# Designing a minibinder against 8-oxo-dGTP diphosphatase

A protein surface that mixes exposed hydrocarbon with charged groups poses an awkward chemical problem. A binder has to cover the greasy parts closely while leaving each nearby charge and backbone amide either a partner or access to water. This site on 8-oxo-dGTP diphosphatase from Pseudomonadota was such a surface, spread over strands, loops and helices, and the binder was a 65-residue helical miniprotein. All the structures were computer models, and the effects on binding were predicted from them rather than measured.

Target sequence: MSKSKQSPVHVAVGVILDLDRRVLVSKRHIDSHQGGYWEFPGGKVEVGETVERALSREIKEELGLEILTAFPLQKITHEYHDKSVLLDVYLVASFTGEAMGLEGQAIKWQPLDSLAKSDFPAANAEIIKTLQLPEELTIMSDVSTLDK

Starting binder: MRRKYKFKKEDIEEVERIIEELLSKAKSPQIFYIMLLERVFKERGEIEISIVNLIYDKIEEIYNR

In silico complex, binder last:
């Protein structure tokens, strides 16, 4: 078995920032067995859909926002027993609308400095690491290591 | 407590040059924030969180936030 026959599950993830160093996060629905965790909004990229379209669709459905400007930020591969997941993370820098939990979920604007990895699933915690680490890496200051 | 960055000299110089070029065109801190990010992305092909934090610092400095 020299190669996987299955592509990773491709998931678009939005890091939605405001001007005040806050990020928009949503809470897993209280009815789920994992209720109480927070997460960055997003969802699966559908067949025939670009990741940019998936991001825009999911953010509108979940939060009612229209993305105007987003930039690629990070890709994270997460391995499970019989599949891998590619989190394709975008920085959403500009949008219109007022964020609302349109699927019944709690939402909040969380200061970047106050994000607690223990409040998030493991794959999302890697995103938090990226959002908070660069200032502590100044002496080790090889920005290219984040690309690897 | 707000995080503090030590930024690369070349990043500071790039952002300050872009600020000098664009500041007279910005109609609000929000517009300026986006203009800075878009120009950095155009020049580099990527946005790193360190640049986002540098831009936040500059916006706060310029607008006394």

In the starting model, the binder's second helix lay against the target's strands. Its Y33 touched target L19 and A93, its I34 touched A93 and S94, and its L37, E38 and F41 joined loop residue I47 around target F71. From the third helix, I49 met target L131, while N53, Y56, D57 and E60 gathered around target R21. Near the binder's ends, R3 paired with target E135 and R65 with target D20. Each trial edited the working design, meaning the best one so far, and was judged against it.

## 1. D57N

Think of D57N as a neutral edit for predicted binding. On the third helix, the aspartate's salt bridge to target R21 became a hydrogen bond from asparagine, and elsewhere binder I34 lost contact with target A93. The charge may have been dispensable because binder E60 also paired with R21. The starting sequence remained the working design.

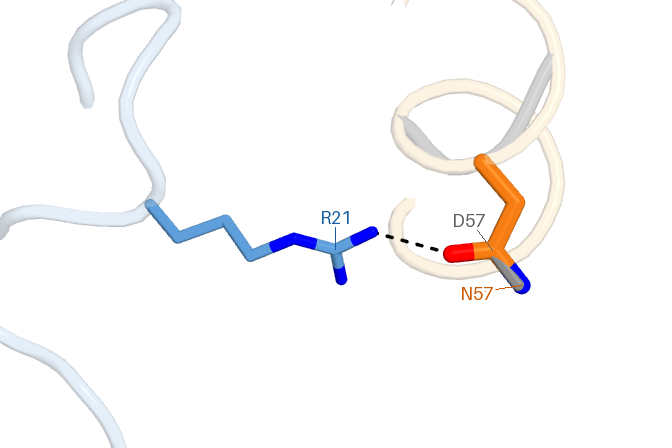
D57N beside target R21, with the old binder laid onto the new pose, the old side chain in gray, the new one in orange and the target residue in blue. The close-ups each come from a single predicted structure, whose polar contacts are dashed; some don't hold up in repeat predictions, and the text doesn't count them.

## 2. F41H

F41H, within the binder's second helix, was predicted to disfavor binding. Phenylalanine had covered target F71 and P72, whereas histidine reached only F71, and the binder shifted. A smaller, more polar ring was probably a poorer match for that nonpolar pair. F41 was kept.

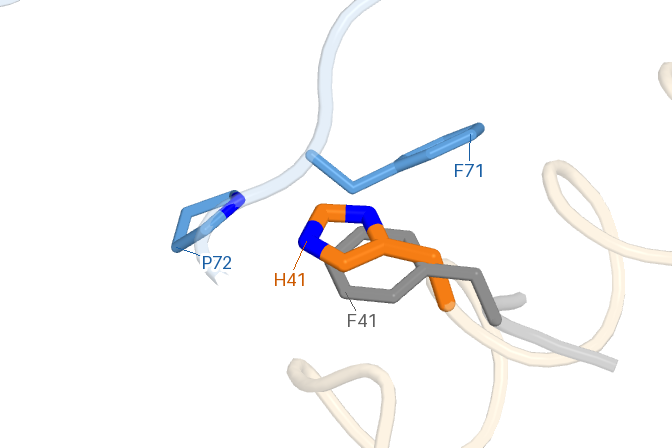
F41H with target F71 and P72.

## 3. Y33N

Variant Y33N, modelled against the target, showed a large loss in predicted affinity. The tyrosine on the second helix had spanned target L19 and A93, and with asparagine the binder could not be placed reliably. A short amide presumably could not replace a broad ring linking loop to strand. The edit was dropped.

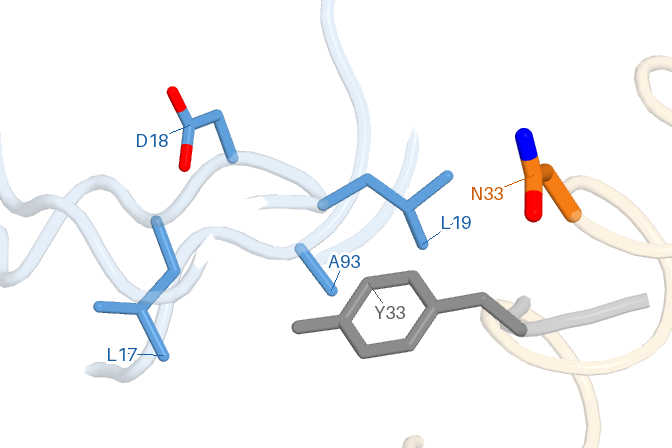
Y33N laid onto the earlier design's pose, with target L17, D18, L19 and A93.

## 4. L37W+E60W

Think of L37W+E60W as a severe downgrade to predicted binding. Binder L37 had rested on target F71, and E60 had formed a salt bridge with target R21. The variant had no dependable bound arrangement. Crowding near F71 and loss of the charge pair were both plausible causes, but the trial could not separate them. Neither edit was kept.

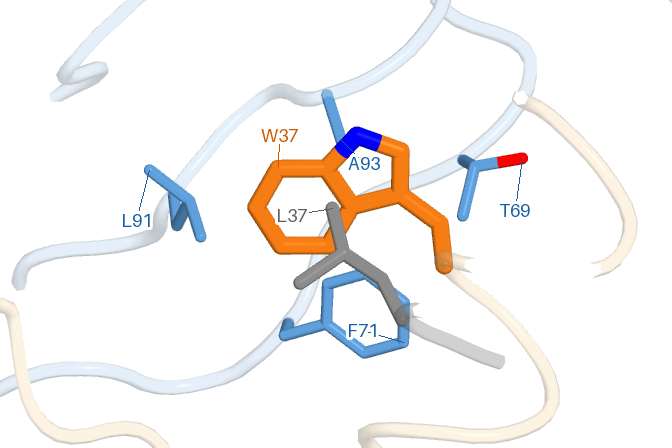
L37W laid onto the earlier design's pose, with target T69, F71, L91 and A93.

## 5. R3Q+Q30M

R3Q+Q30M, within the binding region, strongly disfavored binding in the prediction. In the binder's opening loop, R3 had paired with target E135, while Q30 on the second helix had only brushed target L19 and A93. The edits removed a charge at one position and a polar amide at the other. The resulting complex was too uncertain to assign blame, and both were discarded.

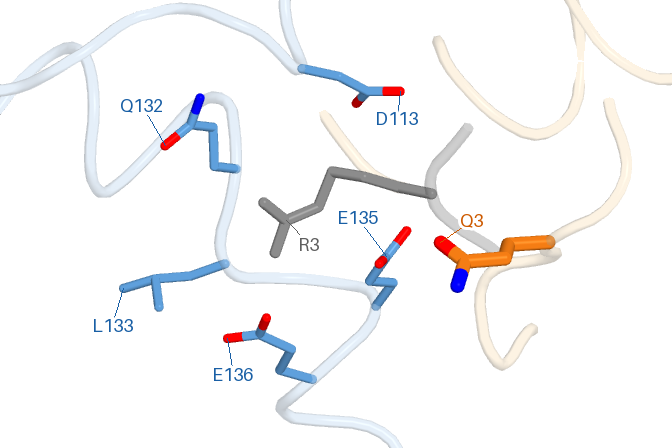
R3Q laid onto the earlier design's pose, near target Q132, L133, E135 and E136.

## 6. I34V

Variant I34V gave a computed gain in affinity. Isoleucine on the second helix had lain against target A93 and S94, and valine, one carbon smaller, met target T69 instead. Farther away, binder K6 picked up target M140, while R3 lost its salt bridge to target E135. The smaller branched side chain may have let the helix seat more comfortably on the strands. This variant became the working design.

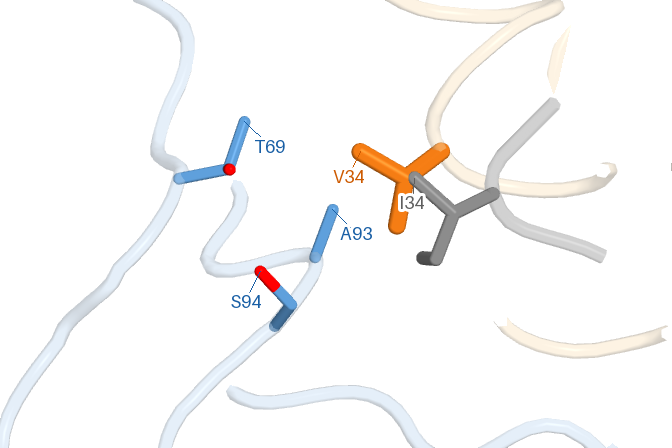
I34V with target T69, A93 and S94.

## 7. I49L

Think of I49L as a downgrade to expected binding. Both isomers touched target L131 from the third helix, so the contacts did not explain the loss. Moving the branch point changes a side chain's shape without changing its size, which may have mattered in a close fit. I49 stayed.

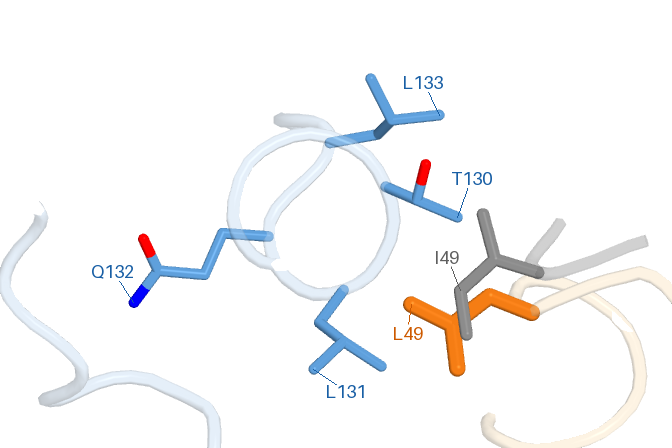
I49L with target T130, L131, Q132 and L133.

## 8. I47T

I47T, in the loop between the binder's second and third helices, was predicted to disfavor binding strongly. Isoleucine had been part of the cluster around target F71, and the threonine variant found no convincing position on the target. Threonine keeps the branching but is shorter and carries a hydroxyl, probably a poor exchange beside a phenyl ring. The working design retained I47.

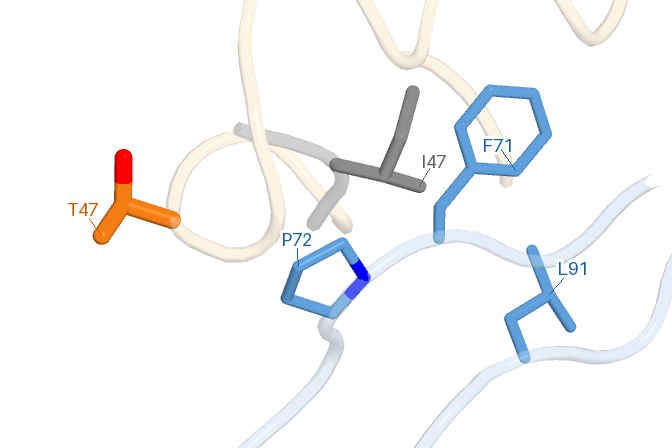
I47T laid onto the earlier design's pose, with target F71, P72 and L91.

## 9. E16K

Variant E16K, assessed against the target, showed a large predicted loss in affinity. The glutamate on the first helix had made no consistent target contact, and lysine only grazed target L146. However, the binder moved, bringing its I12 and L54 against L146 and taking its K6 off target M140. The charge reversal may have encouraged a poorer arrangement around the target's C-terminal stretch. It was not carried forward.

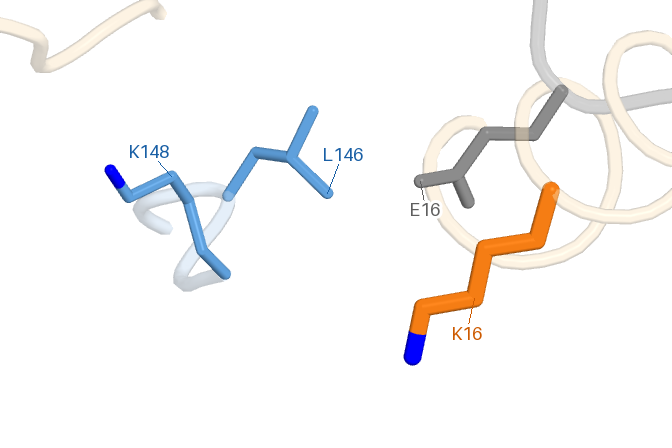
E16K with target L146 and K148.

## 10. Q30W

Think of Q30W as a major downgrade to modelled binding. In the working design, Q30 hydrogen-bonded to the backbone of target A93. Tryptophan also made that bond and added contacts with target L19, S94 and F95, but the binder shifted and its Y5 left target L133. Accommodating the indole apparently cost more across the interface than it gained locally. Q30 was kept.

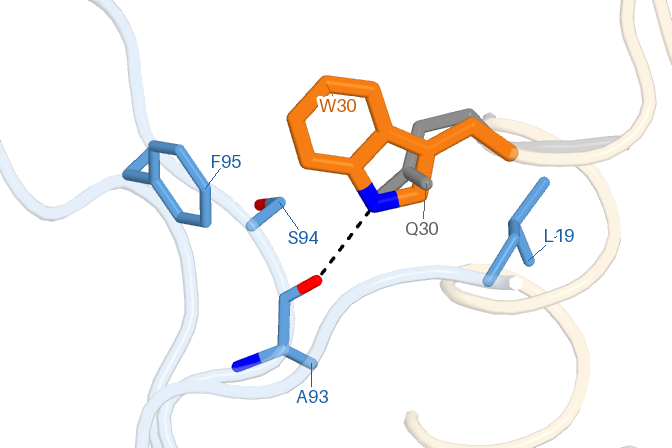
Q30W with target L19, A93, S94 and F95.

## 11. L37F+I49L

L37F+I49L, within the binding region, was computed to disfavor binding heavily. Where L37 had touched target F71, phenylalanine also reached L91 and A93, while position 49 moved from target L131 to L73 and T130. Binder Y33 gained packing and a hydrogen bond at target D18, and V34 traded target T69 for S94. Binder Y5 and K6 lost target L133 and M140, respectively.

I49L alone had been less damaging, which suggested that the larger ring at 37 added to the harm, at least in this pairing, perhaps by displacing its neighbors. Both edits were dropped.

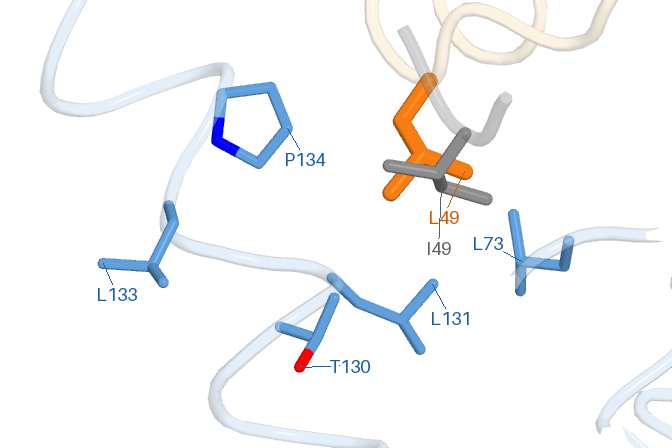
I49L with target L73, T130, L131, L133 and P134.

## 12. F7Y

Variant F7Y showed essentially no change in predicted affinity. Neither ring held a stable target contact from this spot in the binder's opening loop, so the added hydroxyl seemed to have little to act on. F7 remained.

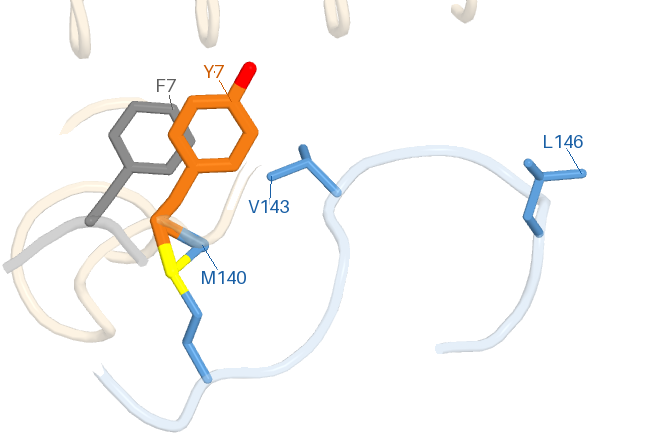
F7Y with target M140, V143 and L146.

## 13. Y5I+R65Q

Think of Y5I+R65Q as a downgrade to computed binding. Binder Y5 had leaned on target L133, and at the other end of the chain R65 had lain against target L19 while pairing with D20. Neither replacement kept a lasting hold on the target. The loss could have come from the missing ring, the missing charge or both, and the working design was left unchanged.

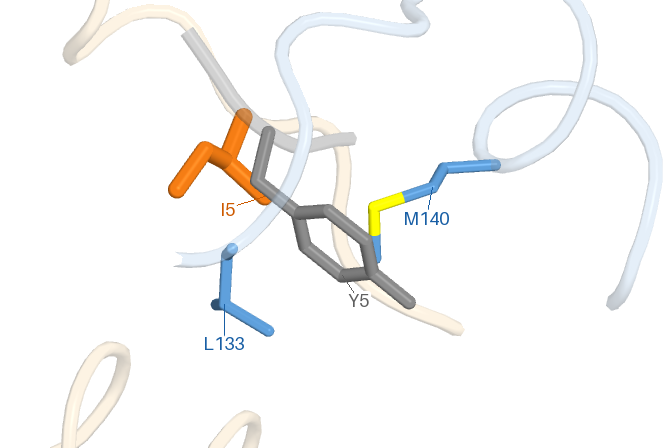
Y5I with target L133 and M140, the old binder laid onto the new pose.

## 14. R3Y

R3Y, at the edge of the binding region, had a neutral influence on predicted binding. In this working design R3 had no regular partner, and tyrosine merely skimmed target T138. Little appeared to be lost or gained, and the edit was not adopted.

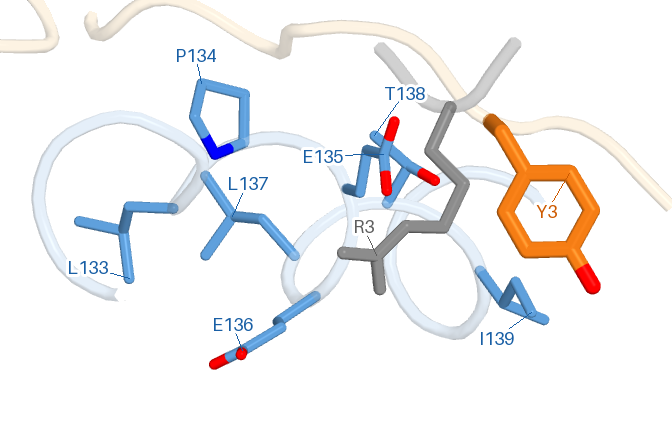
R3Y beside the target segment from L133 to I139.

## 15. I12M

Variant I12M, modelled against the target, left expected affinity about where it was. Neither isoleucine nor the more flexible methionine engaged the target consistently from the first helix, which probably explained the indifference. I12 was retained.

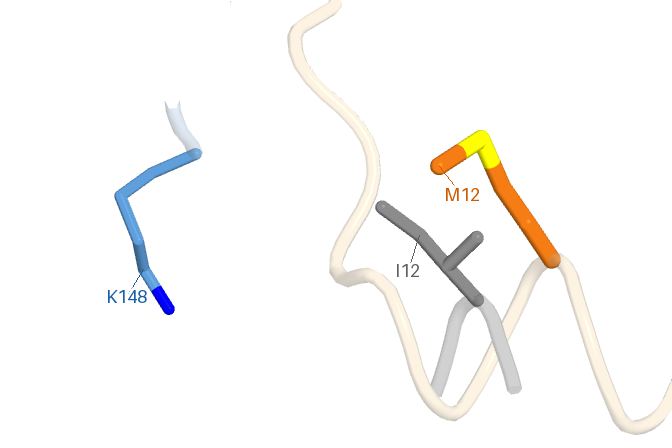
I12M with target K148.

## 16. S50L+N53Y

Think of S50L+N53Y as an upgrade to predicted binding. On the third helix, N53 had hydrogen-bonded to target R21 and touched L133. Tyrosine gave up R21 but lay against target L112 and L133 and hydrogen-bonded to the backbone of L131. At position 50, serine had brushed target L133, and leucine lightly touched both L133 and P134. Binder K6 lost target M140.

Tyrosine's combination of a nonpolar ring and a polar tip looked well suited to this patch, but leucine also favors a helix more than serine does, and neither edit was tried alone. Both were carried forward.

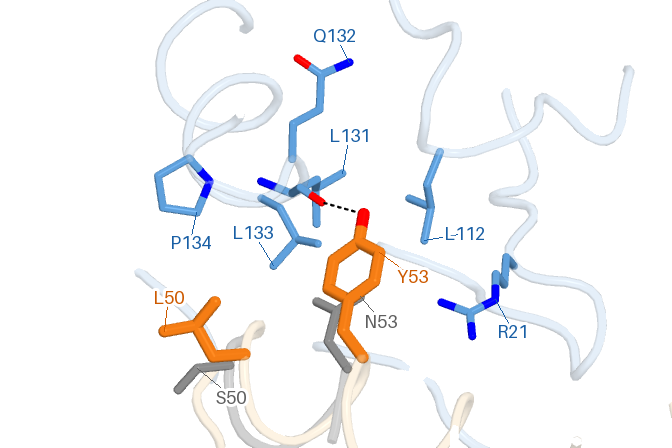
S50L+N53Y with target R21, L112, L131, Q132, L133 and P134.

## The final design and what the target wants

The best design overall carried I34V+S50L+N53Y. It was predicted to bind far better than the starting binder, and its interface was modelled with confidence.

Final binder: MRRKYKFKKEDIEEVERIIEELLSKAKSPQIFYVMLLERVFKERGEIEILIVYLIYDKIEEIYNR

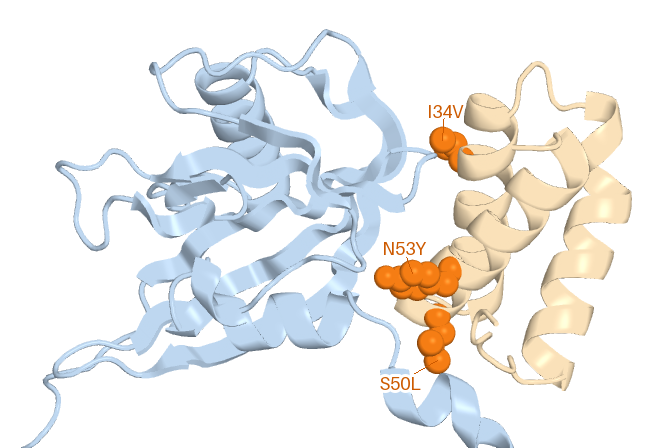
The whole final complex, with the target in pale blue, the binder in pale orange and the side chains that differ from the start as orange spheres.

The predictions favored a closely fitted, largely nonpolar collar around target F71, made from binder L37, F41 and I47 with E38 alongside. Next to it they favored an aromatic Y33 across target L19 and A93, a compact V34 against T69, and Q30 bonded to the backbone of A93. On the third helix, isoleucine was preferred to leucine at 49 against target L131, and the pair L50 and Y53 suited the patch around target L112, L133 and P134.

Polar contacts completed the modelled interface. Binder Y56 bonded to the backbone of target D18, and D57 and E60 paired with R21, although a neutral amide served about as well at 57. Binder R65 paired with target D20, Y5 covered L133, P134 and L137, and R3 again reached E135, though that position had earlier tolerated tyrosine.

The predictions disfavored smaller, more polar residues at 33, 41 and 47, tryptophan at 30 and lysine at 16. Aromatic residues at 37 and the shortening of Y5 and R65 also fared poorly, though these were tried only in paired edits. Added contact was no guarantee of better predicted binding, and bulky side chains that reached more of the target could still leave the design worse off.